# Changing a nanobody against a DUF4258 protein

The target is a DUF4258 domain-containing protein from Sphingomonadaceae.

Target sequence: MIGTHYAVNAPMTNHALCRQQQRSIPQAVIDALLDFGERRPAGDGAESVYFTKRTWRRFASYVGVAVKGFERYRSCYVIEARDGTIVTAAFRH

Starting nanobody, numbered sequentially along the chain: EVQLQESGGGLVQAGGSLRLSCAASGRTSSINYMGWFRQAPGKEREFVAEIKWSGGTTYYADSVKGRFTISRDNAKNTVYLQMNSLKPEDTAVYYCAAFVFRGGFGFYWGQGTQVTVSS

Here is the predicted structure of the unmutated complex.
Amino acid sequence: MIGTHYAVNAPMTNHALCRQQQRSIPQAVIDALLDFGERRPAGDGAESVYFTKRTWRRFASYVGVAVKGFERYRSCYVIEARDGTIVTAAFRH
Amino acid sequence: EVQLQESGGGLVQAGGSLRLSCAASGRTSSINYMGWFRQAPGKEREFVAEIKWSGGTTYYADSVKGRFTISRDNAKNTVYLQMNSLKPEDTAVYYCAAFVFRGGFGFYWGQGTQVTVSS
Repeated sequence: MIGTHYAVNAPMTNHALCRQQQRSIPQAVIDALLDFGERRPAGDGAESVYFTKRTWRRFASYVGVAVKGFERYRSCYVIEARDGTIVTAAFRH
Repeated sequence: EVQLQESGGGLVQAGGSLRLSCAASGRTSSINYMGWFRQAPGKEREFVAEIKWSGGTTYYADSVKGRFTISRDNAKNTVYLQMNSLKPEDTAVYYCAAFVFRGGFGFYWGQGTQVTVSS
């Protein structure tokens, strides 16, 4: 399945969980990033996962009108370690 | 397909409490998370709380931690939002949400229920 993510939950460090809660980022947004996001190397085998204009359009097309409730999260990104663990979640720009 | 029906909104004085309910129907076995978002006039819809359908792990926005509690009744396919110590800033339309990741990604919203907190 393209964009396969850990349906139950992606493993996250305690640091990433704390930042997710401080920034009020829904877990569903993290899962959407892992499925749809563009990936770029972030050092030590980690990847930055984020929406581009193209990947956001794909996500929006997939979820339809429901995406209207999520536009503020377009600037979210995660850092995913080599083993699939989420080590941070944040907003960019 | 999942259908969501909210109830429990209303007018309450600051410091008061309300309990919102959201009944899920349809293909509820495919739900991964349910949650609550809210939208004040002129603002974007914002996350309030969510509960993982299996295991029951909960997540909250910082602005509501310690005041709001999300919970689930497995027998009724219903999620609740207990809102205590309400503030005028909590005034919004509250939307129930369901998130599905099996066989594809899906979001579902309810119609919303108005919560108004008077000072």

Every structure and binding outcome here is a computer prediction, not a measurement.

## Design 1: Y59L+F101Y

The binder's Y59, in CDR2, only grazes the target's Q20, Q21 and Q27, while F101, in CDR3, rests against target A28 and D31. Owing to these two changes, the predicted complex strengthens greatly, and this design becomes the incumbent.

L59 settles against target Q20 and Q21, and Y101 moves to target V8. Leucine may fit the glutamines better than a ring does, but this design cannot divide the credit.

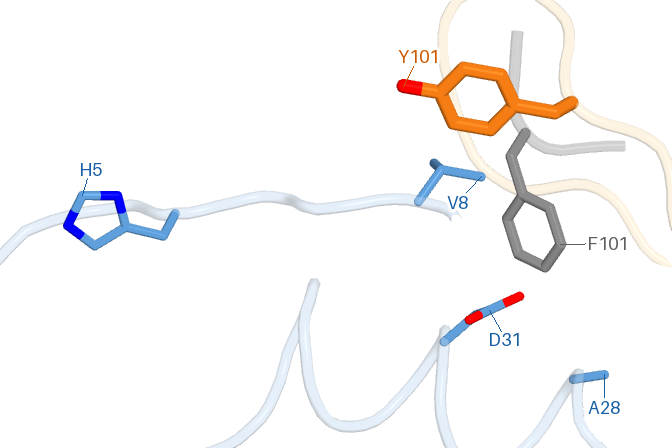
F101Y near target H5, V8, A28 and D31, with the old side chain gray, the new one orange and target residues blue. The close-ups each come from a single predicted structure, whose polar contacts are dashed; the description keeps to bonds found in a majority of the models.

## Design 2: L59V

The incumbent's L59 touches target Q20 and Q21. When L59V is introduced, the modelled complex is much weaker, so leucine stays.

Valine keeps Q20 but loses Q21. One carbon shorter, it probably cannot span both.

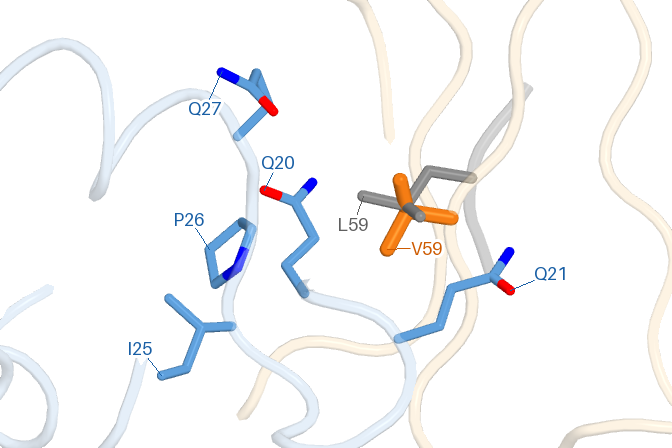
L59V beside target Q20, Q21 and Q27.

## Design 3: G103D

G103, in the binder's CDR3, has no lasting contact with the target. The predicted binding outlook for G103D is negative, and glycine remains.

Aspartate finds no partner either, so contacts don't explain the loss. The loop may need glycine's flexibility.

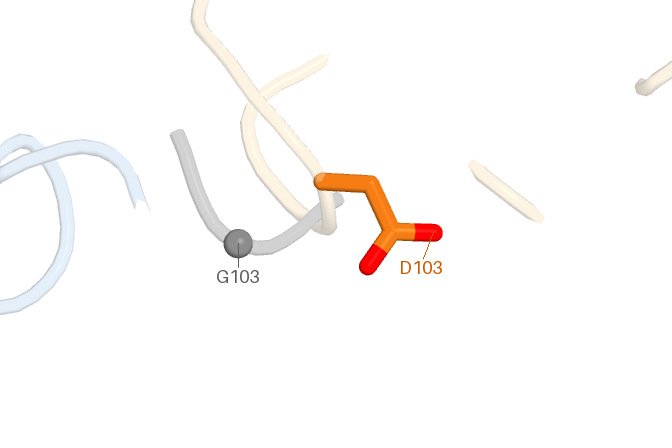
G103D, with no target residue close enough to draw.

## Design 4: F105D

The binder's F105, in CDR3, nestles among target A32, F36, F59, Y62 and V63, and its backbone hydrogen-bonds to Y62. Owing to F105D, the computed complex weakens sharply, and the change is dropped.

The binder no longer docks in a reliable position. A small, charged side chain likely leaves this greasy patch unfilled and is costly to bury.

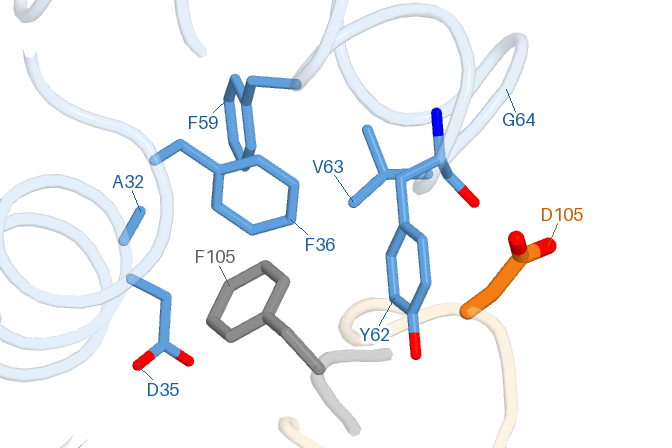
F105D, overlaid on the earlier pose, among target A32, F36, F59, Y62 and V63.

## Design 5: K52L+F107M

The binder's K52, in CDR2, brushes target N9, and F107, in CDR3, lies against target A28, A66 and F70. With both changes introduced, the predicted complex is far weaker, and neither is kept.

L52 reaches target Q27, while M107 retains only F70. The binder shifts, and its framework residues F37 and E44 lose contacts. Losing the ring may unseat it, though either change could be responsible.

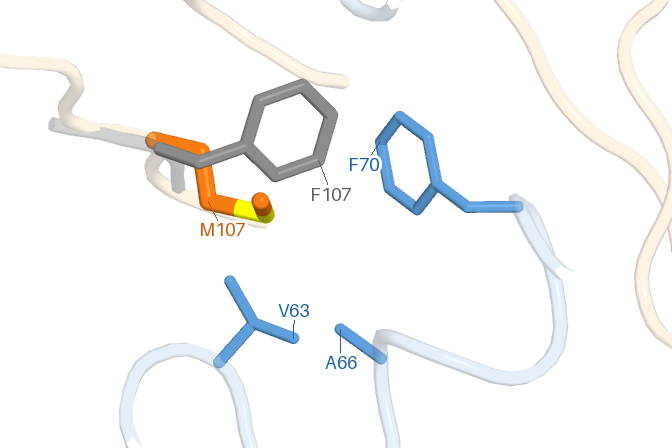
F107M near target V63, A66 and F70, with the old binder overlaid on the new pose.

## Design 6: L59Y

This swaps the binder's L59, which touches target Q20 and Q21, back to tyrosine while keeping Y101. The computed outlook is strongly negative, so the incumbent stands.

Like valine, tyrosine holds Q20 alone, suggesting that shape matters more here than bulk. With Y101 present, leucine evidently contributes.

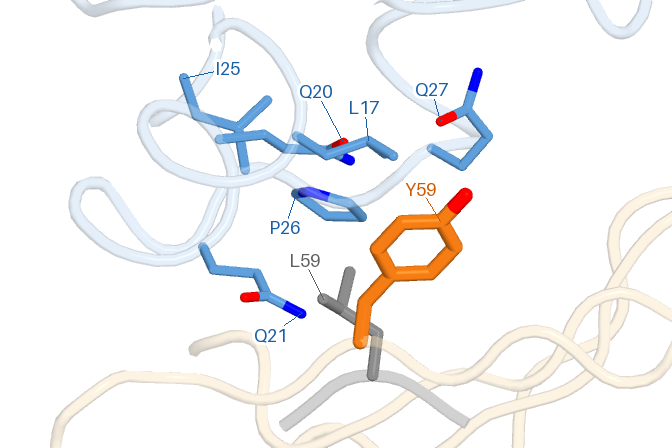
L59Y beside target Q20, Q21 and Q27.

## Design 7: F99I

The binder's F99, in CDR3, sits against target A28 and D31. Owing to F99I, the modelled complex weakens, and the change is set aside.

Isoleucine touches only A28, and the binder's L59 and F105 each lose a contact. Reaching D31 may take the length of a ring.

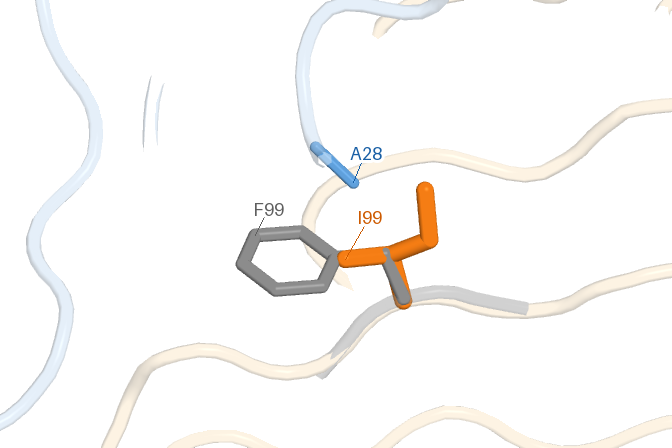
F99I beside target A28, with the old binder overlaid on the new pose.

## Design 8: L59Y+F105I

The binder's L59 touches target Q20 and Q21, and F105 fills the hydrophobic patch around target F59 and Y62. When both are replaced, the predicted complex is much weaker, and the incumbent holds.

No dependable docking emerges. L59Y is already costly alone, so this says little about isoleucine at 105.

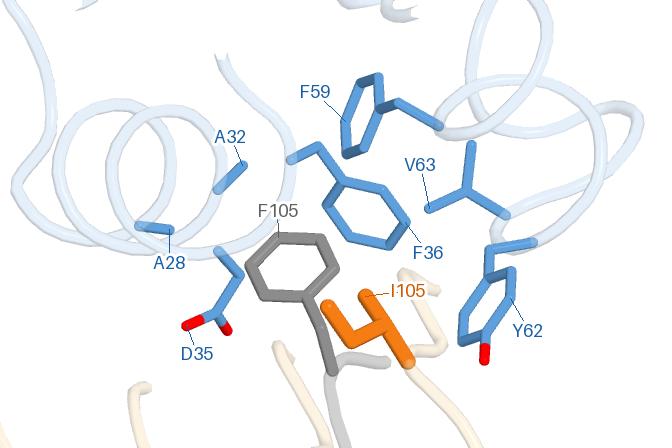
F105I among target A32, F36, F59, Y62 and V63.

## Design 9: Y33H+F107Y

The binder's Y33, in CDR1, leans on target Q27, and F107 on target A28, A66 and F70. The predicted outlook for the pair is strongly negative, and both are discarded.

The binder's placement becomes uncertain. Histidine offers less packing surface, and tyrosine brings a hydroxyl into nonpolar surroundings, so either might hurt.

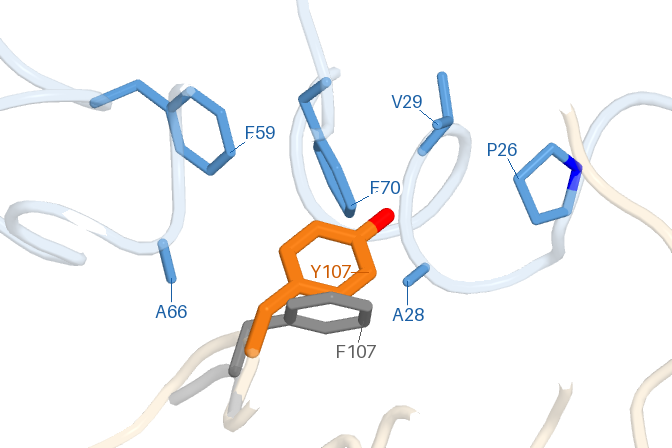
F107Y, overlaid on the earlier pose, near target A28, A66 and F70.

## Design 10: F99I+Y101W

The binder's F99 contacts target A28 and D31, and Y101 contacts target V8. Owing to this pair, the computed complex weakens greatly, leaving the incumbent in place.

I99 again touches only A28, while W101 covers target H5 and V8. The drop exceeds that of F99I alone, so tryptophan seems to add harm despite its extra contact.

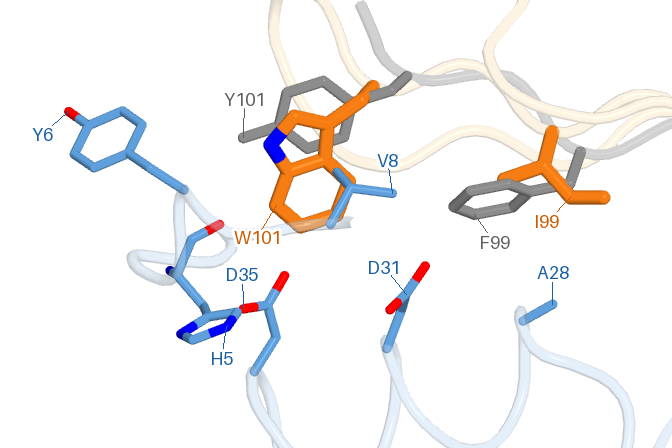
F99I+Y101W near target H5, V8, A28 and D31.

## Design 11: F99I+Y101F

Again the binder's F99, on target A28 and D31, becomes isoleucine, while Y101, on target V8, reverts to phenylalanine. With these introduced, the modelled complex is far weaker, and neither carries forward.

The binder has no trustworthy pose. Since F99I alone costs less, the hydroxyl of Y101 appears useful, at least alongside I99.

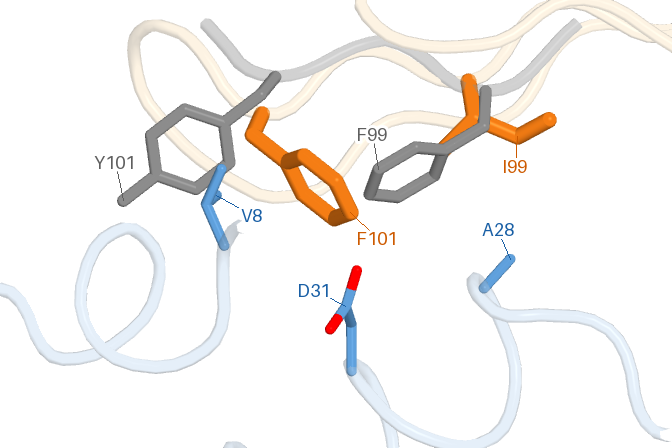
F99I+Y101F near target V8, A28 and D31.

## Design 12: L59P+Y101R

The binder's L59 meets target Q20 and Q21, and Y101 meets target V8. The computed outlook for L59P+Y101R is strongly negative, so the incumbent is unchanged.

R101 forms salt bridges with target D31 and D35 and hydrogen bonds with Y6 and A7, but P59 has no stable contact. Proline may disturb its strand and mask any benefit from arginine, though the two effects can't be separated.

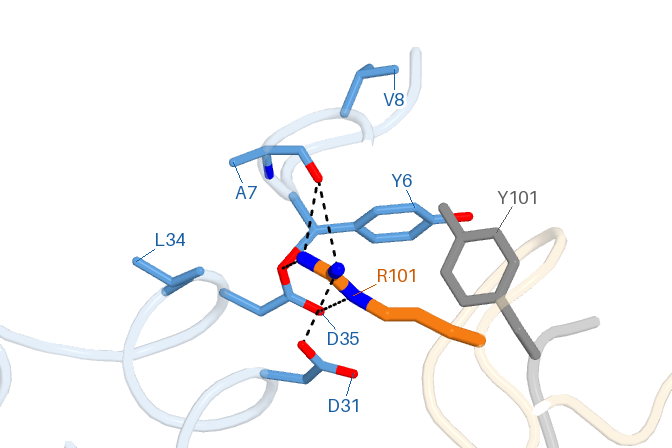
Y101R near target Y6, A7, D31 and D35.

## Design 13: F99Y

The binder's F99 rests on target A28 and D31. Owing to F99Y, the predicted complex strengthens greatly, making this the new incumbent.

Y99 keeps both contacts, adds target Q27 and hydrogen-bonds to D31. The gain likely comes from preserving the ring's packing while offering the aspartate a hydroxyl donor.

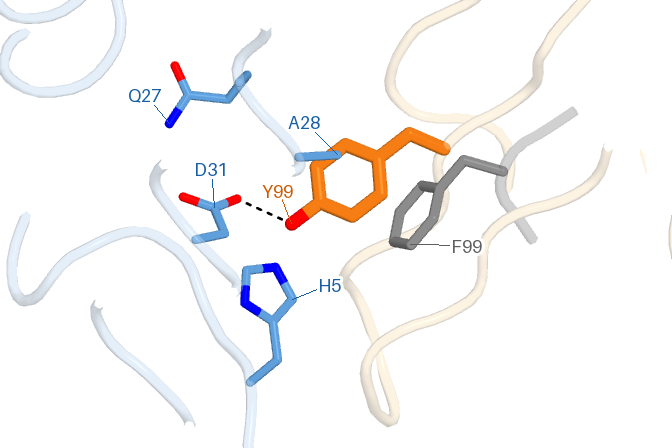
F99Y beside target Q27, A28 and D31.

## Design 14: Y99L+F105L

The binder's Y99 touches target Q27 and A28 and bonds to D31, while F105 now spans target A28, D31, A32, F59, Y62 and V63. When both become leucine, the modelled complex is weaker, so the rings stay.

The pose moves, L99 loses D31, and L105 keeps only A32. The binder's Y101 takes over hydrogen bonding to D31, perhaps cushioning the loss.

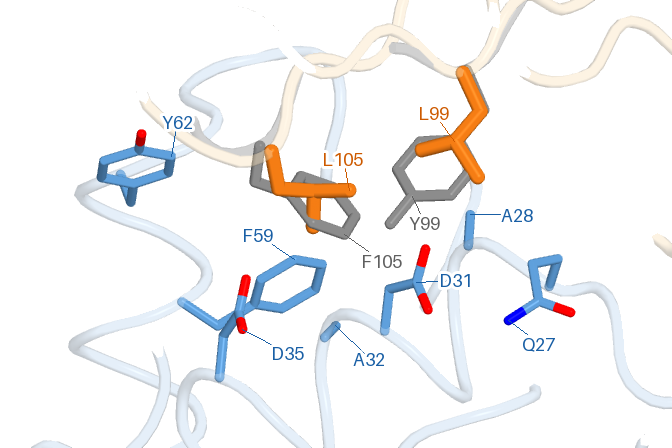
Y99L+F105L near target Q27, A28, D31, A32, F59 and Y62.

## Design 15: G103E+G104A

The binder's G103 and G104 merely skim target M1 and Y62, respectively. The predicted outlook for replacing them is negative, and both glycines are retained.

Neither new residue makes a lasting contact. As with G103D, lost flexibility or added negative charge could be the cause.

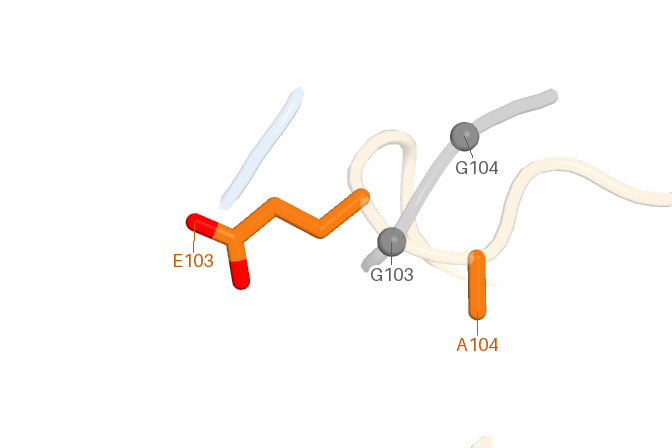
G103E+G104A, with the old binder overlaid on the new pose and no target residue close enough to draw.

## Design 16: Y99S

The binder's Y99 lies along target Q27, A28 and D31, hydrogen-bonding to the last. Owing to Y99S, the computed complex weakens sharply, and tyrosine stays.

Serine hardly reaches A28 and D31, and the hydrogen bond disappears. A hydroxyl apparently needs the ring to carry it into position.

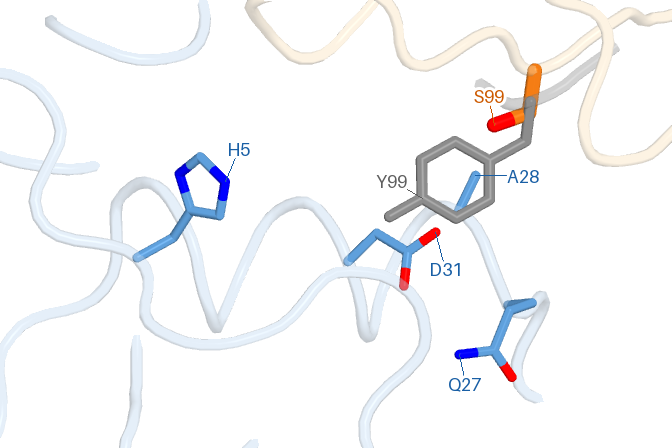
Y99S near target Q27, A28 and D31.

## Design 17: F107Y

The binder's F107 sits against target A28 and F70. When F107Y is introduced alone, the predicted complex is much weaker, and the change is rejected.

Tyrosine touches the same two residues, so contacts don't account for the drop. Its hydroxyl may be buried without a partner.

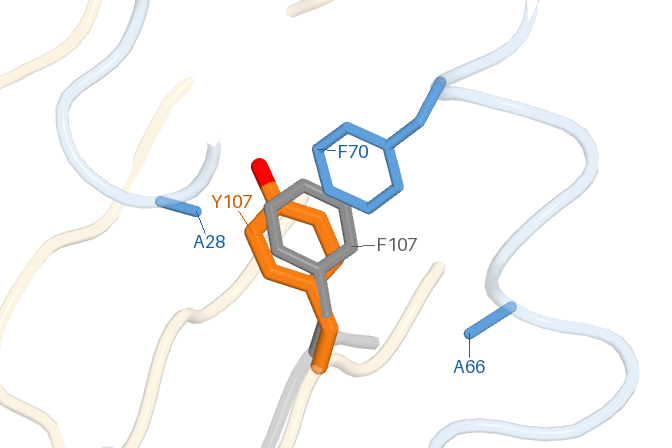
F107Y beside target A28, A66 and F70.

## What this target wants

The best overall is design 13, which carries Y59L+F99Y+F101Y and is predicted to bind far better than the start, with a confidently modelled interface.

Final sequence: EVQLQESGGGLVQAGGSLRLSCAASGRTSSINYMGWFRQAPGKEREFVAEIKWSGGTTLYADSVKGRFTISRDNAKNTVYLQMNSLKPEDTAVYYCAAYVYRGGFGFYWGQGTQVTVSS

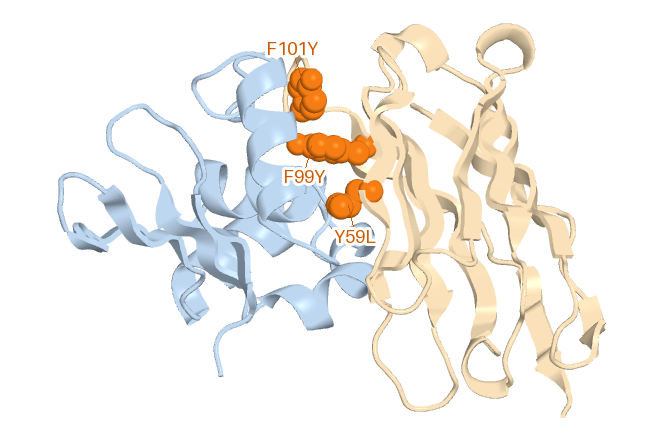
The whole final complex, with the target pale blue, the binder pale orange and changed side chains as orange spheres.

The predictions favor aromatic CDR3 side chains matched to their surroundings. Binder position 99 wants tyrosine, which packs on target Q27 and A28 and hydrogen-bonds to D31. Positions 105 and 107 favor phenylalanine, the first among target A32, F59, Y62 and V63, the second against A28 and F70.

Leucine is preferred at binder position 59 and, less certainly, tyrosine at 101. Their contacts are less settled: in the final model Y101 touches target H15, and L59 shows no steady contact. The binder's framework residues F37, F47 and W109 also meet the target, around P26, Y73 and A66, but are never varied.

The predictions argue against smaller side chains at binder position 99, aspartate at 105, a hydroxyl at 107, valine or tyrosine at 59, and acidic replacements for G103.